Designing a minibinder against an MGMT family protein

The target is an MGMT family protein, or possibly one domain of it: MSDFAGRVYDLLLKVPEGKVTTYKVLAEMLGTKAYRAVGQVLKRNPDAPKVPCHRVVNSDGRLGGFMGERDGEAIEKKINLLRKEGVVVKDGQVMRFEKLLWKGEEKE

The starting binder is: NVLKKLERLESRANELSEELFDITEQLPPGSPSFKRINRLWQMVLGVLEVLIEAMAEARRAMQ

Predicted structure:
């Protein structure tokens, strides 16, 4: 039996560069409504950005925290990682969020 | 029914996970207390994992 955290990280590794996903999508793919438990696991990600927790945003396309932080340094790091992948963030909002949203069915 | 009971247990496990995680964020990293509560948090994540599997089995049995 793989642990809950390992399942979250395995799903994250499937999120393509240039796409984003949400806590809700990840939780639902795991068969749970424990969205906050997913968020806790992301805060404890031991291998960021290789395990790409920076690609996870809120369901409305707004950033949240990054690695447990909401301050300017942490948020700027998340924005920079997304920008390198072609994901534009403006005023805390992922631009073209609907088009960039990964829902777990397609790669690329 | 069984599925509803499992879903209620999932909700409670998620709440417990949140409270335990919050405690770990207030403790000095690496302290004995942090290690103990962090282990408990990880055990609750394991409970959640088993509940998720049990719910999946219950849903299949209803088809």
């Amino acid at each position: 039996m793989s642990d809950f955290a390992g399942r979250v990280y395995d799903l994250l590794l499937k999120v393509p560069e240039g796409k984003v996903t949400t806590y809700k999508v990840l939780a639902e793919m795991l068969g749970t409504k424990a969205y906050r438990a997913v968020g806790q696991v992301l805060k404890r990600n031991p291998d960021a950005p290789k395990v790409p927790c920076h690609r996870v945003v809120n369901s409305d396309g707004r950033l949240g925290g990054f690695m447990g932080e909401r301050d300017g340094e942490a948020i700027e790091k998340k924005i920079n990682l997304l920008r390198k992948e072609g994901v534009v963030v403006k005023d805390g909002q992922v631009m073209r969020f609907e088009k960039l949203l990964w829902k777990g069915e397609e790669k690329e | 029914n069984v599925l509803k009971k499992l879903e209620r247990l999932e909700s409670r496990a998620n709440e417990l996970s949140e409270e335990l995680f919050d405690i770990t964020e207030q403790l000095p990293p690496g302290s004995p207390s942090f290690k103990r509560i962090n282990r408990l948090w990880q055990m609750v994540l394991g409970v959640l994992e088993v509940l998720i599997e049990a719910m999946a089995e219950a849903r299949r049995a209803m088809q």

Nothing here has been measured: all structures are computed, and every verdict on binding is a prediction drawn from them.

What happens with E to Q at position 18, in the binder's first helix? The mutant is superior to the start by the score and becomes the reference, the design to beat. E18 forms a salt bridge with target R36, whereas Q18 keeps the packing against that arginine and hydrogen bonds to target Q40. A neutral amide, able to donate as well as accept, seems to suit this spot.

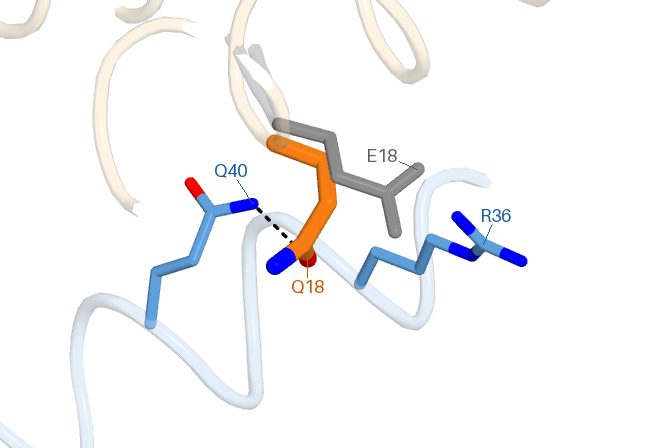
E to Q at position 18 near target R36 and Q40, with the old side chain gray, the new one orange and target residues blue. Throughout, dashed lines are the polar contacts of just the one model drawn; the text counts only contacts that most of the models share.

How does N to D at position 38, in the second helix, fare? The score is essentially unchanged, and the reference stays. A hydrogen bond to target R44 becomes a salt bridge, so the added charge brings no evident benefit.

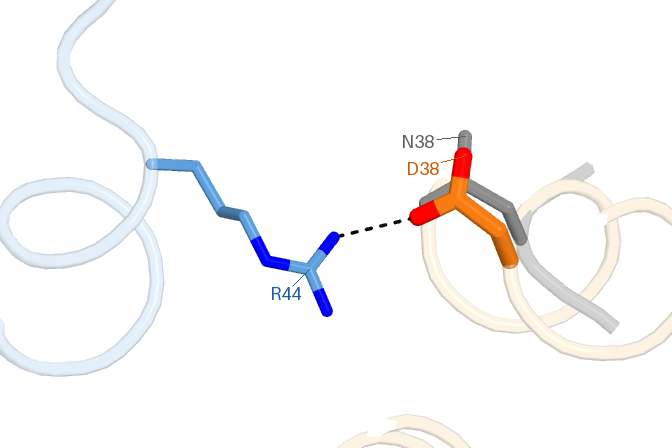
N to D at position 38, with target R44.

What about F to Q at position 21 with T to S at position 24, both in the first helix? This mutant is far inferior by the score. F21 lies against target Q40, K43 and R44, while Q21 packs only on Q40 and hydrogen bonds to R44. S24 loses the threonine's hydrogen bond to R44, and binder E25 loses its salt bridge there. A ring covering those long side chains may be hard to replace, though the substitutions are not tested apart.

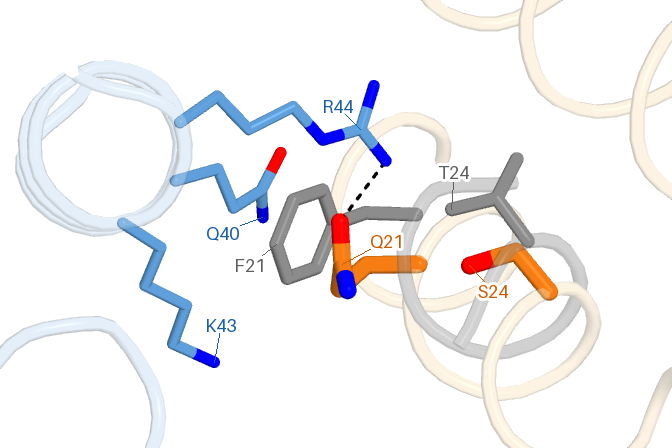
F to Q at position 21 and T to S at position 24, with target Q40, K43 and R44.

What follows from N to D at position 14 and S to V at position 17, also in the first helix? By the score, the pair is inferior. D14 keeps the asparagine's contacts with target A34 and A37, adding a salt bridge and a backbone hydrogen bond to R36. V17 packs on target A37 but cannot make the serine's hydrogen bond to Q40, a loss that may outweigh those gains.

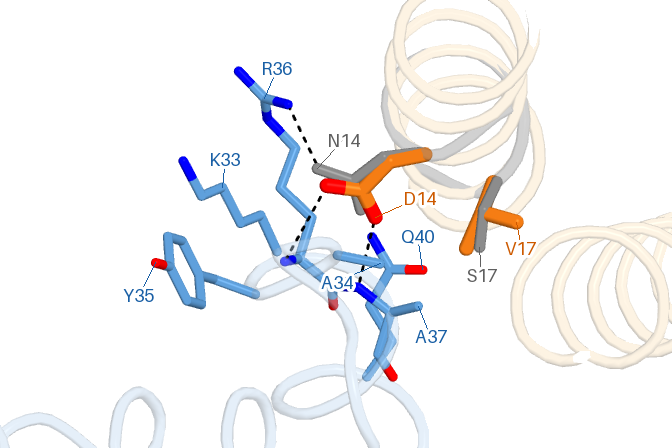
N to D at position 14 and S to V at position 17, with target A34, R36, A37 and Q40.

How do F to W at position 21, L to R at position 45 and E to H at position 49 perform together? They are far inferior by the score, and the binder cannot be placed reliably. In the reference, binder F21 covers target Q40, K43 and R44, while second-helix L45 and E49 meet target F4, with E49 also touching D3. Extra bulk at 21 or a charge against F4 could be responsible.

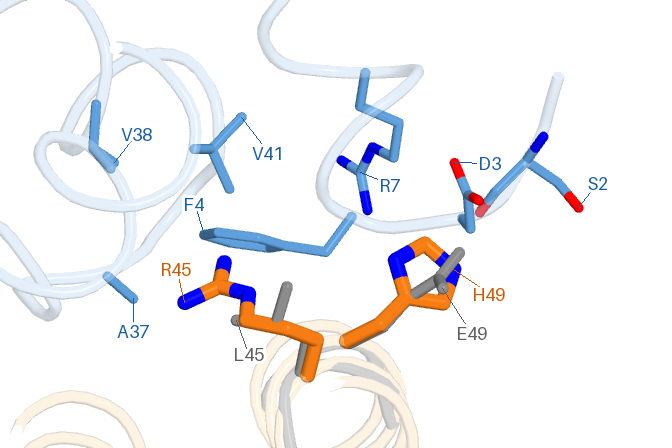
L to R at position 45 and E to H at position 49, laid onto the reference pose near target D3, F4 and R7.

What does N to W at position 14 do alone? It is inferior by the score. N14 packs on target A34 and hydrogen bonds to the A37 backbone; W14 instead leans on R36, A37 and Q40, and the binder shifts. Contacts appear elsewhere, but binder E10 loses its hydrogen bonds to target T32 and K33, as does S17 to Q40. The indole probably needs more room than the original pose offers.

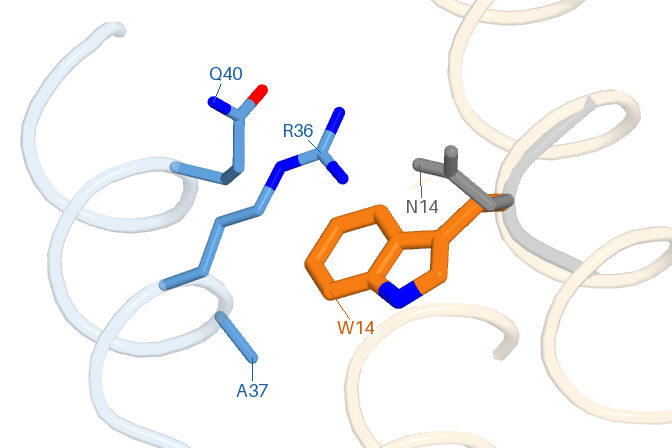
N to W at position 14 near target R36, A37 and Q40, with the old binder laid onto the new pose.

What comes of S to K at position 17, E to Y at position 49 and I to K at position 52? The result is far inferior by the score, with no dependable model of the complex. In the reference, S17 hydrogen bonds to target Q40, E49 meets D3 and F4, and second-helix I52 packs by F4 and the neighbouring loop. Lysines plausibly suit neither this greasy patch nor an arginine-rich surface, but no single culprit can be named.

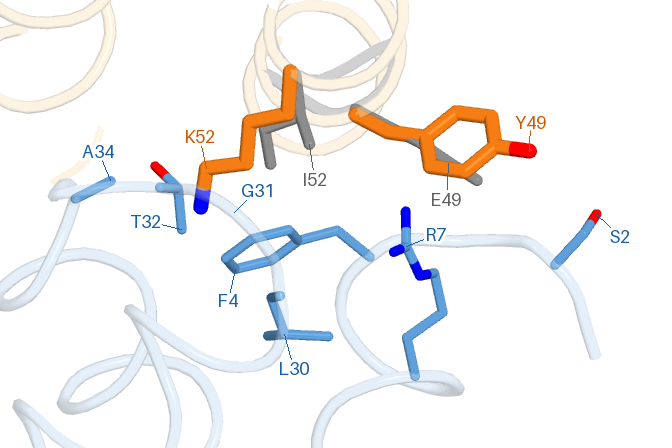
E to Y at position 49 and I to K at position 52, laid onto the reference pose near target F4, R7, G31 and T32.

And E to D at position 10, Q to E at position 18 and T to S at position 24? This first-helix trio is inferior by the score. D10 preserves the hydrogen bonds to target T32 and the K33 backbone, and S24 keeps the one to R44. E18 trades the bond to target Q40 for its former salt bridge with R36. That undoes the earlier improvement, making it the likeliest cause.

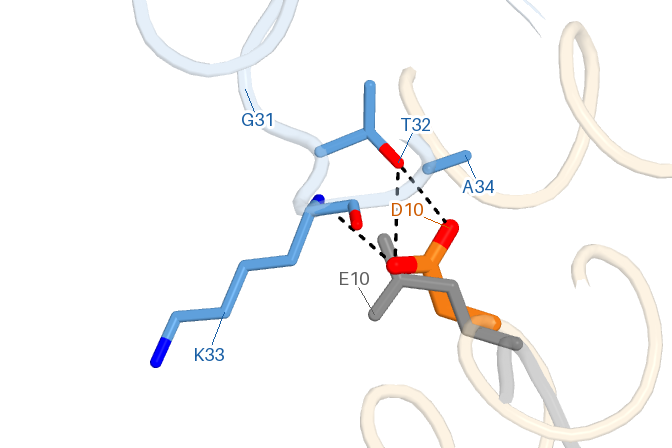
E to D at position 10, with target G31, T32, K33 and A34.

Where do N to F at position 14, T to Q at position 24 and E to Y at position 25 lead? By the score this mutant is far inferior, and its placement is too uncertain to read contacts. It replaces first-helix residues that bond to the target's A37 backbone (N14) and R44 (T24 and E25). Crowding at 14 would echo the tryptophan result, though disturbing the R44 partners may also matter.

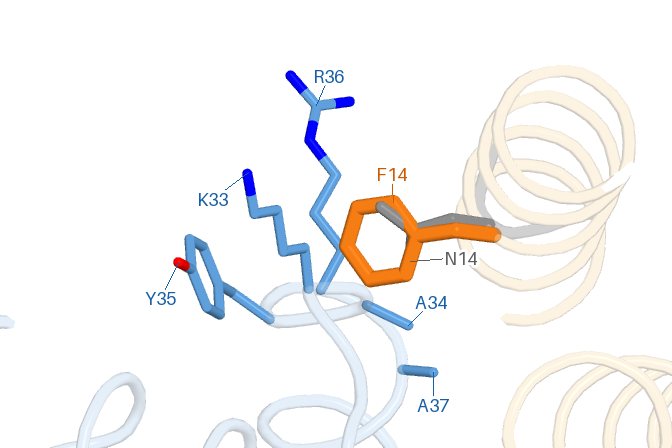
N to F at position 14, laid onto the reference pose near target A34, R36 and A37.

What if E to D at position 10 is paired with N to D at position 14? The pair is superior by the score and becomes the reference. D10 retains the hydrogen bonds to target T32 and K33. D14 again adds a salt bridge to target R36 and accepts hydrogen bonds from the R36 and A37 backbone, chemistry well suited to the start of a helix, where amide groups are exposed. Neither substitution is isolated, but the result casts suspicion on V17 in the earlier D14 mutant.

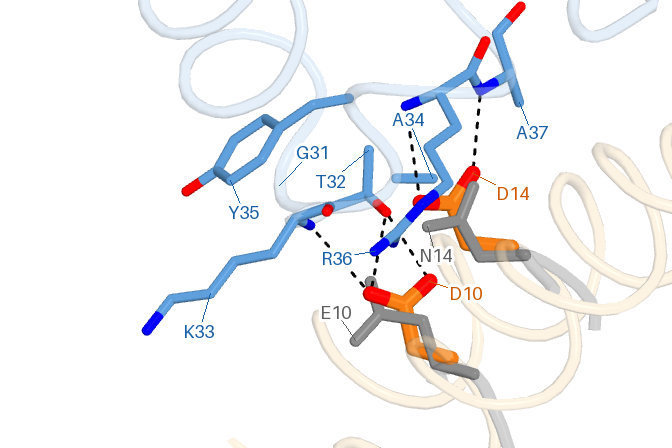
E to D at position 10 and N to D at position 14, with target T32, K33, A34, R36 and A37.

How about T to S at position 24, E to L at position 49 and E to F at position 53? The mutant is level with the reference by the score and is not kept. S24 still hydrogen bonds to target R44. In the second helix, both glutamates give up salt bridges to target R7; L49 still packs on D3 and R7, and F53 rests on R7. Packing may compensate for the lost charges.

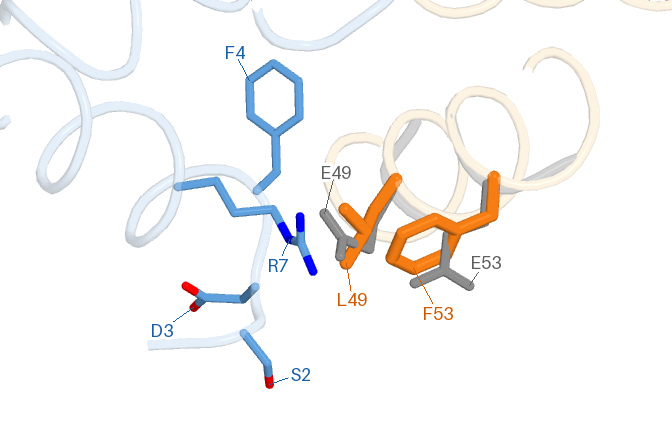
E to L at position 49 and E to F at position 53, with target D3, F4 and R7.

What results from N to S at position 1, F to Y at position 34 and E to L at position 49? Superior by the score, this mutant becomes the reference. Position 1, at the binder's tip, has no lasting target contact either way. In the second helix, F34 only grazes target R44, whereas the hydroxyl-bearing Y34 hydrogen bonds to it, though binder W41 stops packing there. L49 keeps the packing on target D3 and R7 without the salt bridge. The new hydrogen bond is a plausible contributor, but the credit cannot be divided.

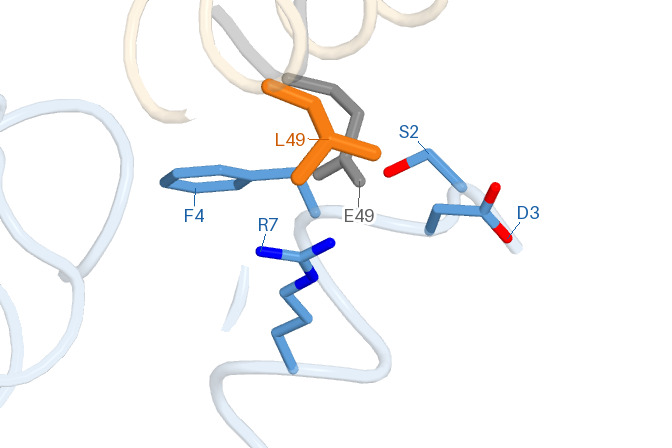
E to L at position 49, with target D3, F4 and R7.

What is the effect of F to I at position 21? The mutant is far inferior by the score, and no trustworthy binding pose emerges. Since isoleucine is also hydrophobic, the phenylalanine's flat shape and reach across target Q40, K43 and R44 appear to be what counts.

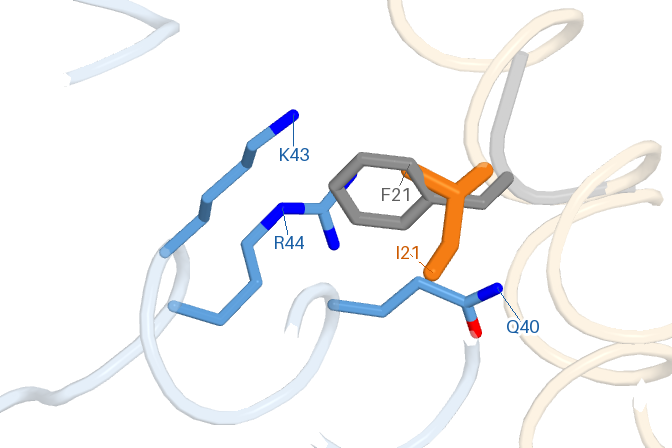
F to I at position 21, laid onto the reference pose near target Q40, K43 and R44.

What happens with Q to H at position 42, in the second helix? The score hardly moves, so the reference stands. Neither side chain holds a steady contact with the target, which probably explains the indifference.

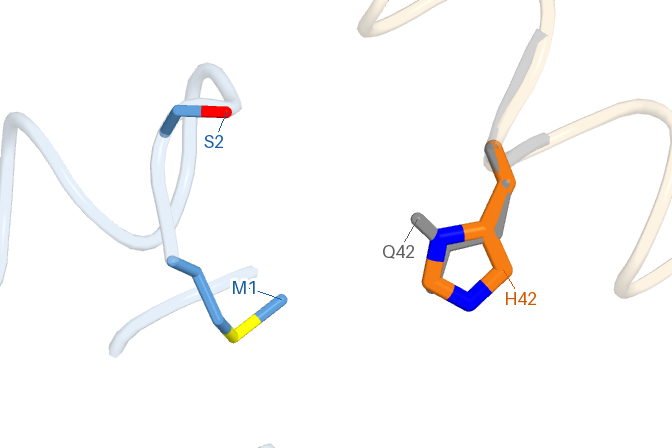
Q to H at position 42, with target M1 and S2.

How do L to S at position 45 and I to L at position 52 fare? Together they are inferior by the score. L45 packs on target F4, which S45 scarcely reaches. L52 keeps F4 but loses the isoleucine's contacts with target L30 and T32. Thinner hydrophobic cover seems a reasonable explanation.

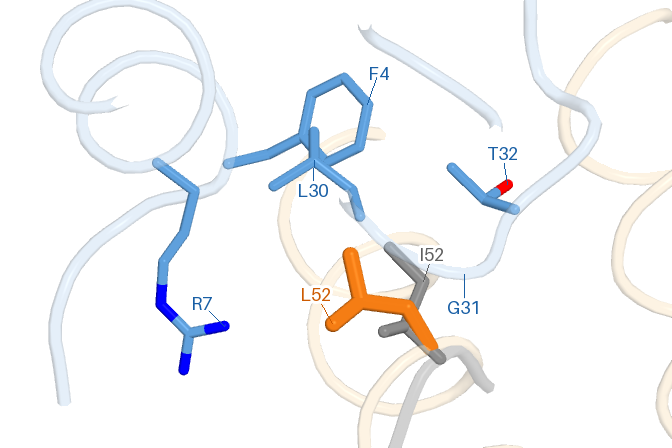
I to L at position 52, with target F4, L30 and T32.

What does L to S at position 45 do by itself? It too is inferior by the score, so it can do harm without the change at 52. S45 still touches target F4, but a small polar group presumably covers the ring less well than leucine. In both serine mutants, binder D14 and Y34 also lose hydrogen bonds, to the target's Y35 backbone and R44 respectively.

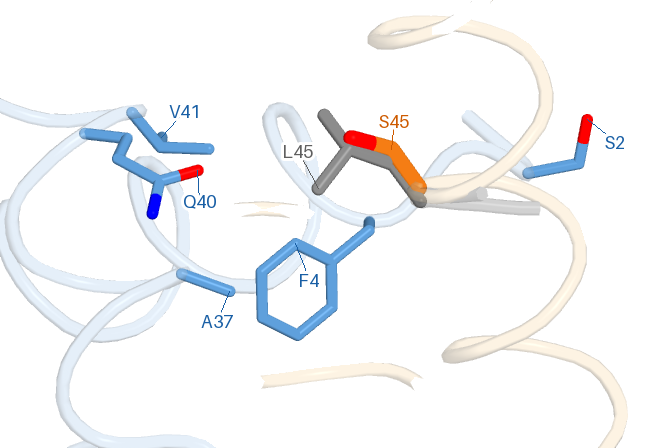
L to S at position 45, with target F4, A37 and V41.

And L to I at position 49? This is far inferior by the score, leaving the binder without a credible position. L49 packs on target D3 and R7. Isoleucine branches closer to the backbone and may fit the helix or this surface poorly, but the contacts do not explain so large a drop.

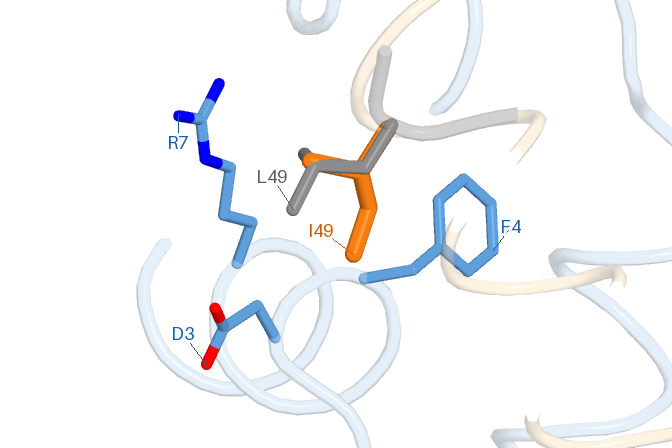
L to I at position 49, laid onto the reference pose near target D3, F4 and R7.

The best design overall carries S1, D10, D14, Q18, Y34 and L49. It is far superior to the start by the score, and its interface is predicted with confidence.

Its sequence is: SVLKKLERLDSRADELSQELFDITEQLPPGSPSYKRINRLWQMVLGVLLVLIEAMAEARRAMQ

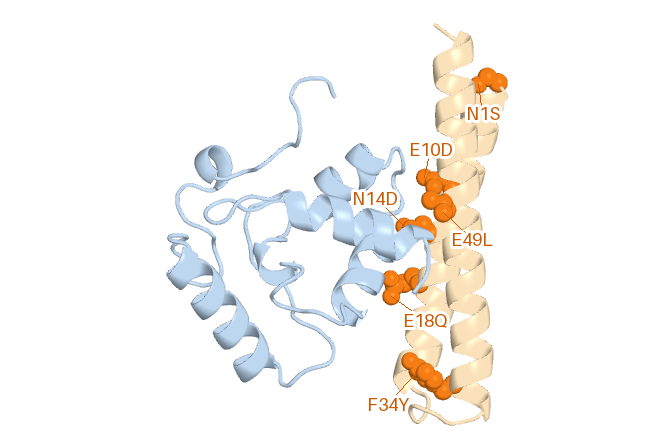
The whole final complex, with the target pale blue, the binder pale orange and side chains that differ from the start as orange spheres.

Along the binder's first helix, the predictions favor short acids at 10 and 14 as a pair, facing the target's backbone from T32 to A37 and the charge of R36. They favor serine at 17 and glutamine at 18 for hydrogen bonding to target Q40, and phenylalanine at 21 across Q40, K43 and R44. Binder T24, E25, Y34 and N38 supply polar partners for target R44.

On the second helix, binder W41 meets target Q40, while L45, L48 and I52 give hydrophobic cover to target F4. Binder L49 packs on target D3 and R7, and E53 pairs with R7.

The predictions argue against bulky rings at binder position 14, replacing F21, serine at 45 and isoleucine at 49. Nor do they reward every salt bridge: one adds nothing evident at 38, and a neutral amide does better at 18.